Side-chain swaps in a nanobody designed against a calcium-binding protein

The target is a calcium-binding protein from Gammaproteobacteria, possibly one domain of it: NDTLRGGVYGDTYRFNLGDGHDVITDITNSNSTSYRDILQFGGTADFDEEDLWFSREGDDLQITIAGTNDQITVNDWYTSSNNQIEEISIGSSVLFNTKVEQLVSAMASYDVPNGEGNVIPQDVKEELQPVIANTWQAA

The starting nanobody, numbered sequentially along its chain, is: QVQLVESGGGLVQPGGSLRLSCAASRSTISKYTVGWYRQAPGKERESVASHSRYGSINYADSVKGRFTISRDNAKNTVYLQMNSLKPEDTAVYYCTTRPGGTRERSWGQGTQVTVSS

Backbone model:
Amino acid sequence: NDTLRGGVYGDTYRFNLGDGHDVITDITNSNSTSYRDILQFGGTADFDEEDLWFSREGDDLQITIAGTNDQITVNDWYTSSNNQIEEISIGSSVLFNTKVEQLVSAMASYDVPNGEGNVIPQDVKEELQPVIANTWQAA
Amino acid sequence: QVQLVESGGGLVQPGGSLRLSCAASRSTISKYTVGWYRQAPGKERESVASHSRYGSINYADSVKGRFTISRDNAKNTVYLQMNSLKPEDTAVYYCTTRPGGTRERSWGQGTQVTVSS
């Protein structure tokens, strides 16, 4: 459980299965593509983009690895685009900040699947398939 | 559940190549993340590569740049192309599938890869 603080230049934040609950705060984005912040999930055979659950908590973005207690919170994501991480990646796939709200909106109809044994039901996975396919793209 | 059968293992010299295949039956792999694990004698089984149903690919650091996972959903088959093989790649290689969002896996019986001069 760590608090990660950003600088005024692009940073890479790494989050792996087993990392617990981490918080990213004090993100300062420029409008330059040369200073992009990146959140990199250390994907393994044990999880991929279908296991990442996106939710809003107040002004913050929360990303939960389904069926675990592992969660990363990006503070103040919703207060300004300057507080957003521009790229979220897992394996060879990337999700840009401009696409995150599609996932959050689609997932808002369901309970966050945190905790051991709290798997995503198969019918929910199939309902989410189009939005997952339309948001994540090859890096 | 899905049944997995690996093939393509064998003995190869260092620097050589092998292509492993994994034929699936009793269910289509299109709904699953597919992958390869390996287990060397006396060691724990470890992840080698995975390929999500949406196209995301992951590799263990030790095989990046040398191994390539692919899948052919129409043929219900998973592949692992292994190039530039090293003695430390010697292991039984297992094909595996899982539904996304779960940790439950189906496993094949494994195929032996031996890299020795």
């Amino acid at each position: 459980n760590d608090t990660l603080r950003g600088g005024v230049y692009g940073d890479t934040y790494r989050f792996n299965l087993g990392d617990g609950h981490d918080v990213i705060t004090d993100i300062t984005n420029s409008n330059s593509t040369s200073y992009r912040d990146i959140l990199q999930f250390g994907g393994t055979a044990d999880f991929d983009e279908e296991d990442l659950w996106f939710s809003r908590e107040g002004d913050d973005l929360q990303i939960t690895i389904a069926g675990t207690n592992d969660q990363i919170t990006v503070n103040d994501w919703y207060t300004s685009s300057n507080n957003q991480i521009e790229e979220i990646s897992i394996g060879s796939s990337v999700l840009f900040n401009t696409k995150v709200e599609q996932l959050v909106s689609a997932m808002a109809s369901y309970d966050v699947p945190n905790g051991e044994g709290n798997v995503i039901p198969q019918d929910v996975k199939e309902e989410l398939q189009p939005v997952i396919a339309n948001t994540w793209q090859a890096a | 559940q899905v049944q997995l059968v690996e093939s393509g293992g064998g003995l190869v010299q260092p620097g050589g190549s092998l292509r492993l295949s994994c034929a699936a039956s009793r269910s289509t792999i299109s709904k699953y993340t597919v992958g390869w694990y390996r287990q060397a004698p006396g060691k724990e089984r470890e992840s080698v590569a995975s390929h999500s149903r949406y196209g995301s690919i992951n590799y263990a650091d030790s095989v990046k740049g040398r191994f390539t996972i692919s899948r052919d959903n129409a043929k219900n088959t998973v592949y692992l192309q292994m190039n530039s093989l090293k003695p430390e790649d010697t292991a039984v290689y297992y094909c595996t599938t899982r539904p996304g969002g779960t940790r439950e896996r189906s496993w094949g019986q494994g195929t032996q890869v031996t890299v020795s001069s």

All structures and outcomes here come from computation, and none has been measured in an experiment.

Could you say whether Ser52Gly, in the binder's CDR2, is a favourable change for binding the target? No, it is predicted to be strongly unfavourable. Ser52 rests against the target's Asp48 and hydrogen-bonds to Glu49. Glycine has no side chain to do either and makes the backbone more flexible. The variant cannot be placed on the target with confidence, and the starting design remains the current lead.

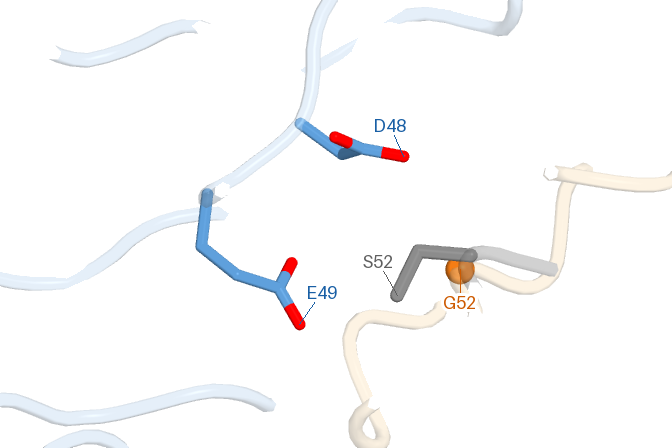
Ser52Gly beside the target's Asp48 and Glu49, with the old side chain in gray, the new one in orange and target residues in blue. Throughout, dashed lines are the polar contacts of just the one model drawn; only those that persist from model to model count as bonds in the text.

Would Ser56Thr, also in CDR2, be a gain or a loss? A predicted gain. Ser56 hydrogen-bonds to the backbone of the target's Ile90. Thr56 instead bonds to Glu49 and Ser93, and lies against both of them and Ile90. Threonine keeps a hydroxyl and adds a methyl group, which probably fills this site better. Elsewhere, the binder's Ser50 gains a hydrogen bond to the target's Thr44 backbone, while its Arg53 loses one to Gln129. This variant becomes the current lead.

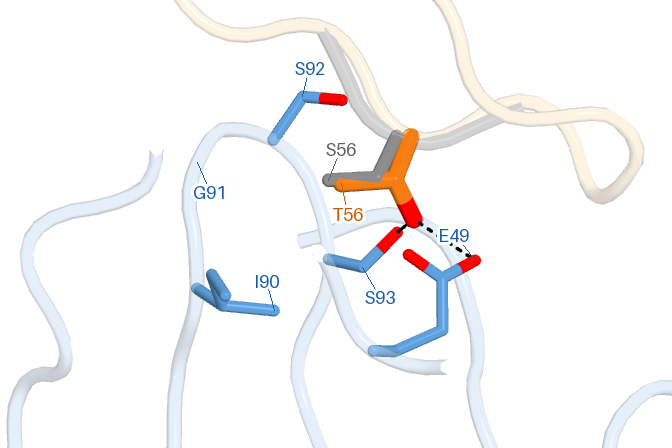
Ser56Thr with the target's Glu49, Ile90, Gly91, Ser92 and Ser93.

Would Tyr54Phe, in the same loop, be a step backward for this binder? No, it is modelled as a step forward. Both rings sit against the target's Glu49, Glu50, Gln129, Ile132 and Ala133, all in helices, so the contacts do not explain the difference. Tyrosine's hydroxyl has no hydrogen-bond partner on the target, and dropping it may suit the nonpolar Ile132 and Ala133. Phe54 joins Thr56 in the current lead.

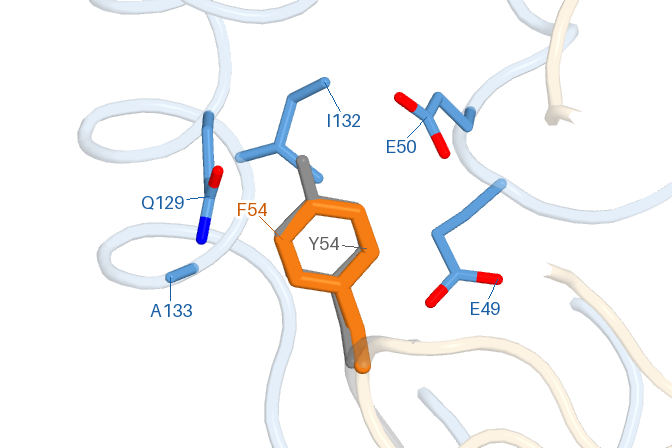
Tyr54Phe among the target's Glu49, Glu50, Gln129, Ile132 and Ala133.

Is Phe54Thr + Arg98Ala, spanning CDR2 and CDR3, a favourable change? No, it is computed to be highly unfavourable. Threonine is much smaller than the ring it replaces, and alanine cannot reproduce the salt bridges from Arg98 to the target's Asp48 and Asp51. No reliable binding arrangement emerges. Either swap could be responsible, and neither is kept.

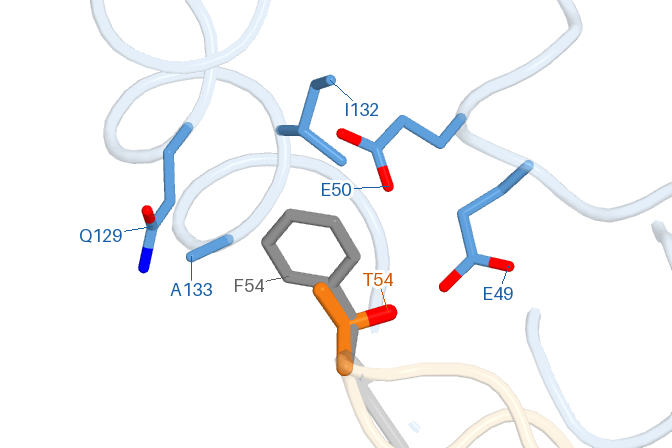
Phe54Thr, with the variant overlaid on the earlier design's pose, near the target's Glu49, Glu50, Gln129, Ile132 and Ala133.

Would Ser50Val + Gly100Leu, in CDR2 and CDR3 respectively, be a gain or a loss? A large predicted loss. Ser50 touches the target's Ala45 and hydrogen-bonds to the Thr44 backbone, while the backbone of Gly100 bonds to the target's Lys125. Valine removes a hydroxyl, and leucine may crowd the loop or restrict its shape. The model finds no convincing fit, and the two effects cannot be separated. The current lead stands.

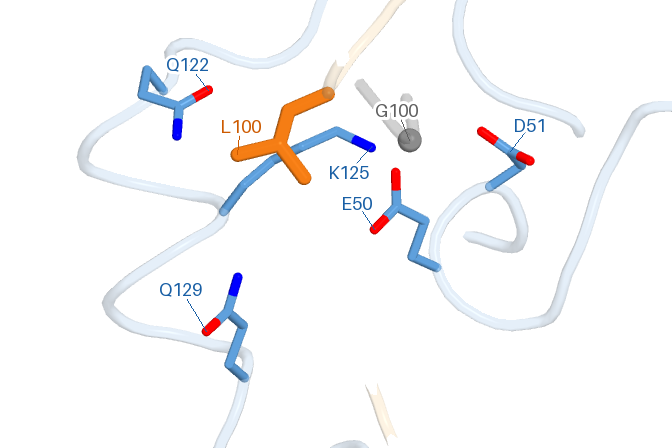
Gly100Leu near the target's Glu50, Asp51, Gln122, Lys125 and Gln129.

Would Arg98Ser + Thr102Ser, both in CDR3, set the binder back? Yes, predicted binding worsens sharply. Serine has neither the reach nor the charge with which Arg98 engages the target's Asp46, Asp48 and Asp51. At 102 it lacks the methyl group of a threonine that touches the target's Val119. The binder's placement becomes uncertain and the pair is dropped. Losing arginine is a plausible cause, though neither step that removes it does so alone.

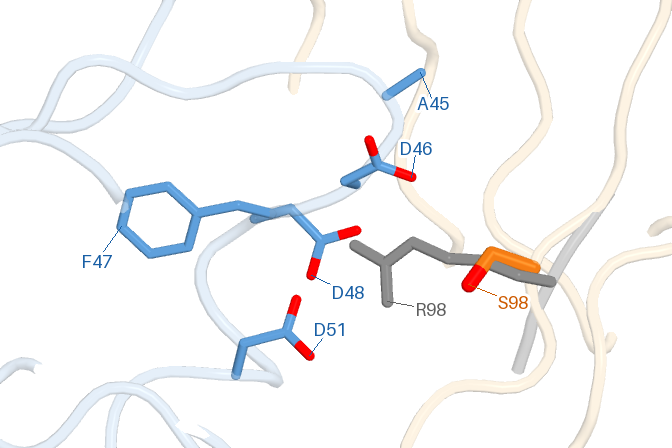
Arg98Ser, with the variant overlaid on the earlier design's pose, beside the target's Ala45, Asp46, Phe47, Asp48 and Asp51.

Could you say whether Thr33Lys, in CDR1, is favourable? No, the prediction is strongly against it. Thr33 hydrogen-bonds to the target's Asp48, whereas Lys33 forms salt bridges with Asp46, Asp48 and Asp51. That looks attractive, but the binder's Arg98 already serves this acidic patch, so lysine may crowd it. The binder's framework residues Tyr37 and Ser47 also rearrange their contacts around the target's Ala45 and Asp46, and its Ser50 loses the bond to Thr44. Added salt bridges do not guarantee a better design, and Thr33 stays.

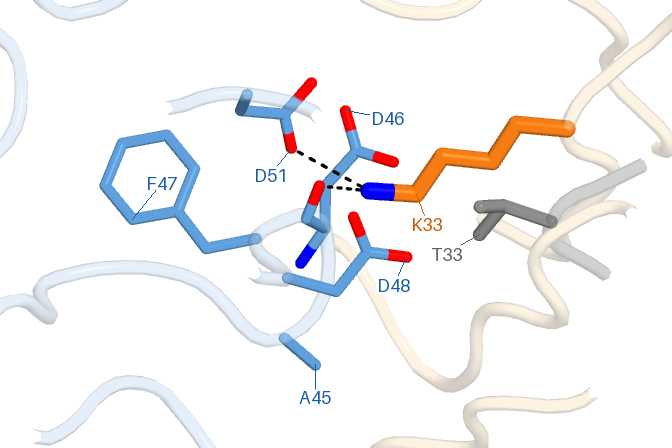
Thr33Lys with the target's Ala45, Asp46, Phe47, Asp48 and Asp51.

Would Arg53Val, in CDR2, be a gain or a loss? A large loss in the model. Arg53 forms salt bridges with the target's Glu50 and Glu126, linking two helical stretches. Short, uncharged valine only grazes Glu50. The missing reach and charge probably account for the decline, and the current lead keeps its arginine.

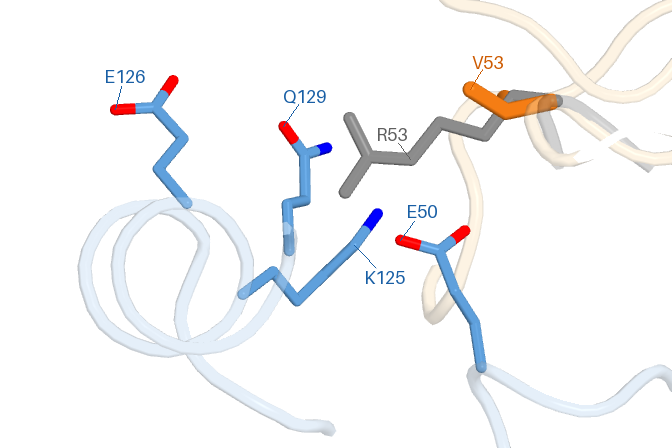
Arg53Val near the target's Glu50, Lys125, Glu126 and Gln129.

Would Thr33Asn, in CDR1, be a step backward? Yes, a long one by prediction. Asparagine keeps the hydrogen bond to the target's Asp48, so that contact does not explain the result. The binder's Thr56 picks up a contact with the target's Gly91, but its Ser50 and Arg98 lose bonds to the backbones of Thr44 and Asp46, respectively. Given the lysine result too, threonine's compact shape may matter for keeping neighbours in place. The swap is discarded.

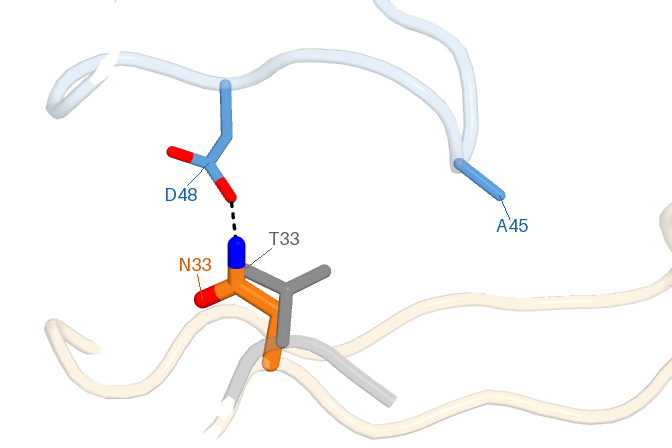
Thr33Asn beside the target's Ala45 and Asp48.

Is Phe54Leu, in CDR2, a favourable change? No, it is predicted to be unfavourable. Leucine still meets the target's Glu49, Glu50, Gln129 and Ile132, but falls short of Ala133. In CDR3, Gly101, Thr102 and Arg103 lose contacts with the target's Ile120, Val119 and Asp46, respectively. A nonpolar side chain alone seems insufficient, and the broad ring may help seat the whole binder. Phe54 remains.

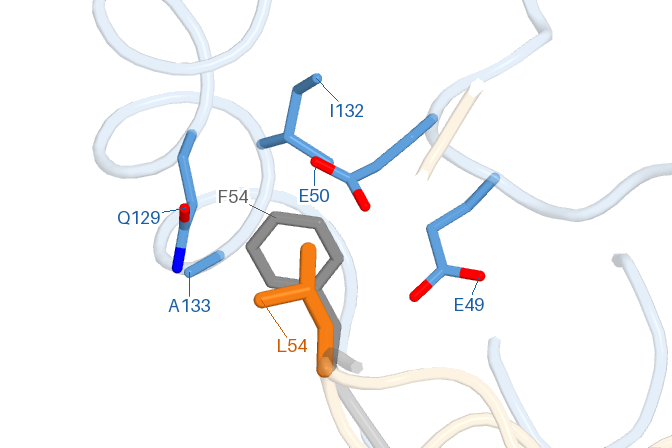
Phe54Leu among the target's Glu49, Glu50, Gln129, Ile132 and Ala133.

Would Phe54Gln be a gain or a loss? A computed loss. Glutamine adds a hydrogen bond to the target's Glu50 and still reaches Ile132 and Ala133, but no longer lies against Gln129. The binder's Arg53 gains packing against Glu50, while its Arg103 loses a bond to the target's Asp46 backbone. As with leucine, the site is less fully covered, and the new polar bond apparently cannot compensate. The current lead is unchanged.

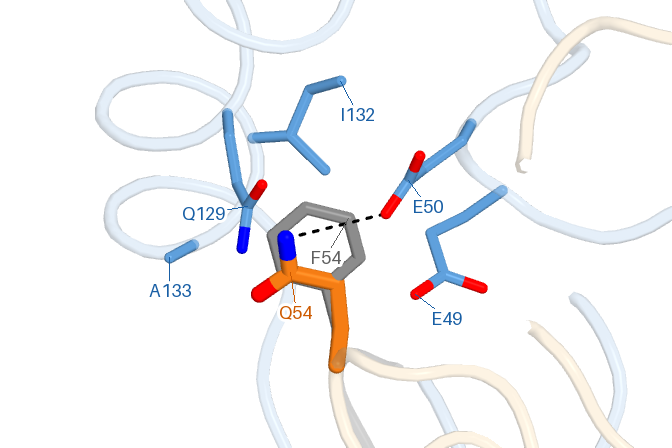
Phe54Gln with the target's Glu49, Glu50, Gln129, Ile132 and Ala133.

Would Ser52Ala, in CDR2, move the binder backward? Yes, binding is expected to worsen greatly. Alanine still touches the target's Asp48 but cannot hydrogen-bond to Glu49. The binder's Tyr37, Ser47 and Ser50 also lose contacts at the target's Thr44 and Ala45, although its Thr56 gains one with Gly91. Alanine and glycine both lack serine's hydroxyl, which points to that group as an anchor. Ser52 is retained.

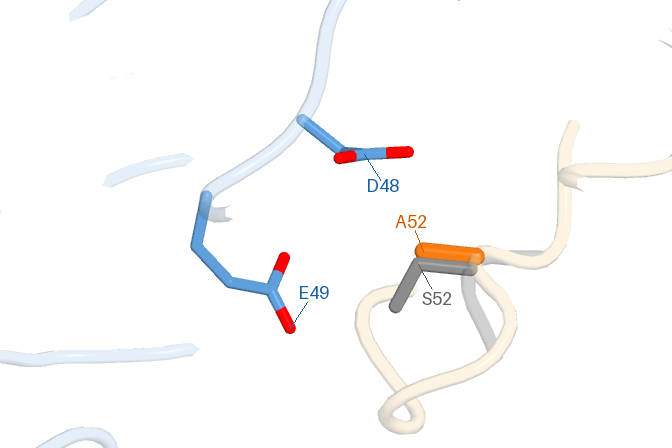
Ser52Ala beside the target's Asp48 and Glu49.

Could you say whether Arg53Phe, in CDR2, is favourable? No, it is modelled as very unfavourable. Phenylalanine offers bulk but cannot replace the salt bridges to the target's Glu50 and Glu126, and no dependable placement is found. With small and large nonpolar residues both faring badly, positive charge is the likely requirement. The current lead keeps Arg53.

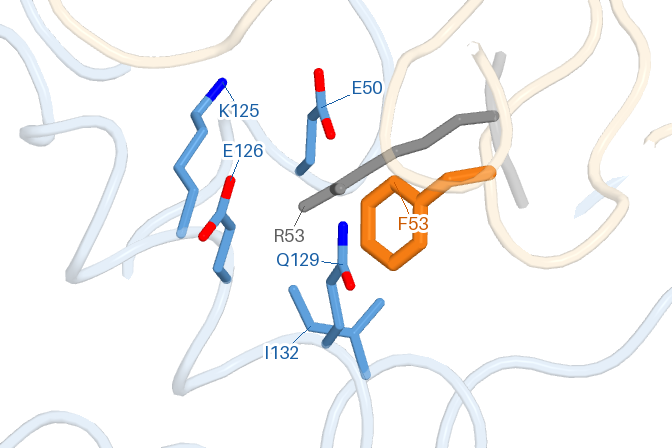
Arg53Phe near the target's Glu50, Lys125, Glu126, Gln129 and Ile132.

Would Ile57Ser, in CDR2, be a gain or a loss? A predicted gain. Before and after, this residue hydrogen-bonds to the target's Ser92 through its own backbone, so the contacts leave the improvement unexplained. Isoleucine's side chain does not pack against the target, and a small polar group may simply be more comfortable there. Ser57 is carried into the current lead.

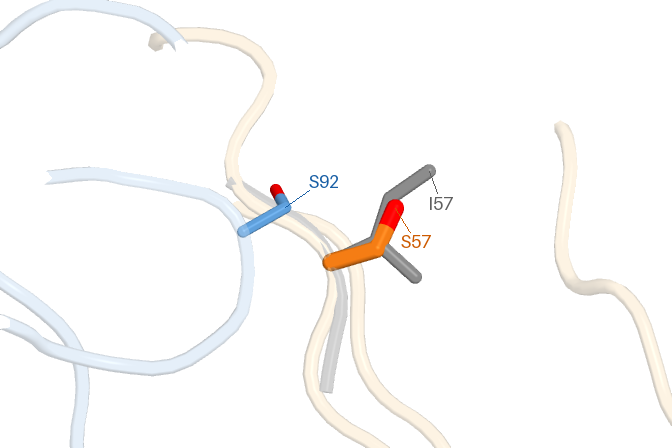
Ile57Ser beside the target's Ser92.

Would Pro99Asp + Arg105Tyr, both in CDR3, be a step backward? No, they are computed to be a step forward. Pro99 only brushes the target's Lys125, whereas Asp99 settles against it, bringing an opposite charge nearby without a modelled salt bridge. Arg105 has a salt bridge to the target's Asp46 and a bond to the Ala45 backbone, while Tyr105 hydrogen-bonds to Asp46 and rests against it. Elsewhere, the binder's Ser47 gains packing on Ala45, its Thr56 leaves Ile90, and its Asn58 gives up Gly43 and trades a bond to Gly91 for packing. Neither swap can take the credit alone, and both enter the current lead.

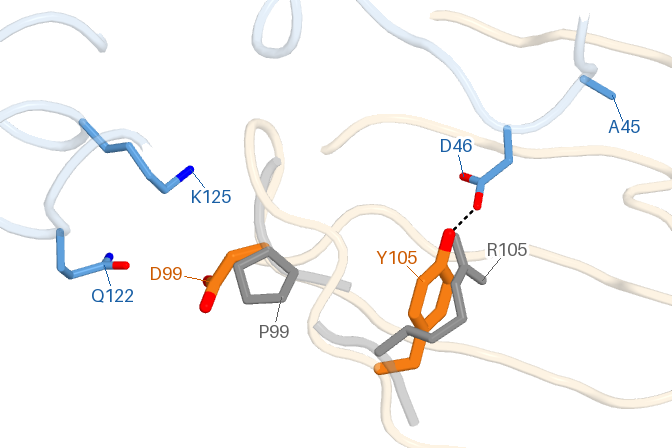
Pro99Asp + Arg105Tyr with the target's Ala45, Asp46, Gln122 and Lys125.

The best design overall carries Tyr54Phe + Ser56Thr + Ile57Ser + Pro99Asp + Arg105Tyr. It is predicted to be far better than the start, with a confidently modelled interface.

Its sequence is: QVQLVESGGGLVQPGGSLRLSCAASRSTISKYTVGWYRQAPGKERESVASHSRFGTSNYADSVKGRFTISRDNAKNTVYLQMNSLKPEDTAVYYCTTRDGGTREYSWGQGTQVTVSS

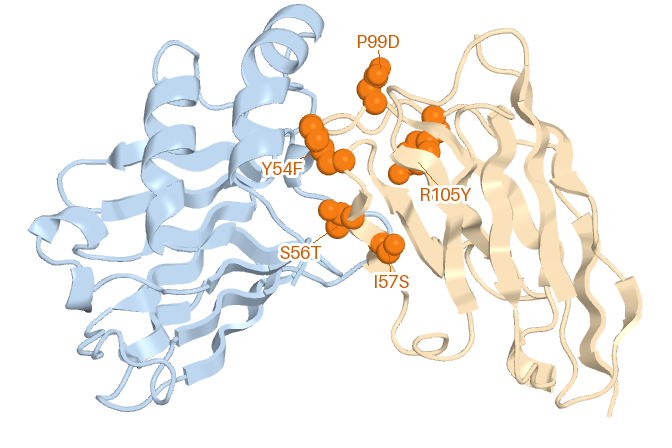
The whole final complex, with the target in pale blue, the binder in pale orange and the side chains that differ from the start as orange spheres.

For this target, the predictions favour a binder that meets the acidic stretch from Asp46 to Asp51 with precisely placed charges and hydroxyls. Binder position 53 wants arginine to span the target's Glu50 and Glu126. The binder's Arg98 and Arg103 engage the aspartates and look worth keeping, although neither is tested alone. Compact hydroxyl-bearing residues suit three other binder positions: Thr33 facing the target's Asp48, Ser52 facing Glu49, and Thr56 between Glu49 and Ser93.

At binder position 54, the predictions favour phenylalanine over tyrosine, leucine or glutamine for covering the helical surface around the target's Gln129, Ile132 and Ala133. Position 57 binds through its backbone and does better with serine than isoleucine. Asp99 and Tyr105 are favoured as a pair, beside the target's Lys125 and Asp46.

The predictions argue against removing the hydroxyl at 52, making 53 nonpolar, shrinking the ring at 54, lengthening the side chain at 33, or combining valine at 50 with leucine at 100. Even on this acidic surface, positive charge appears useful only where it fits.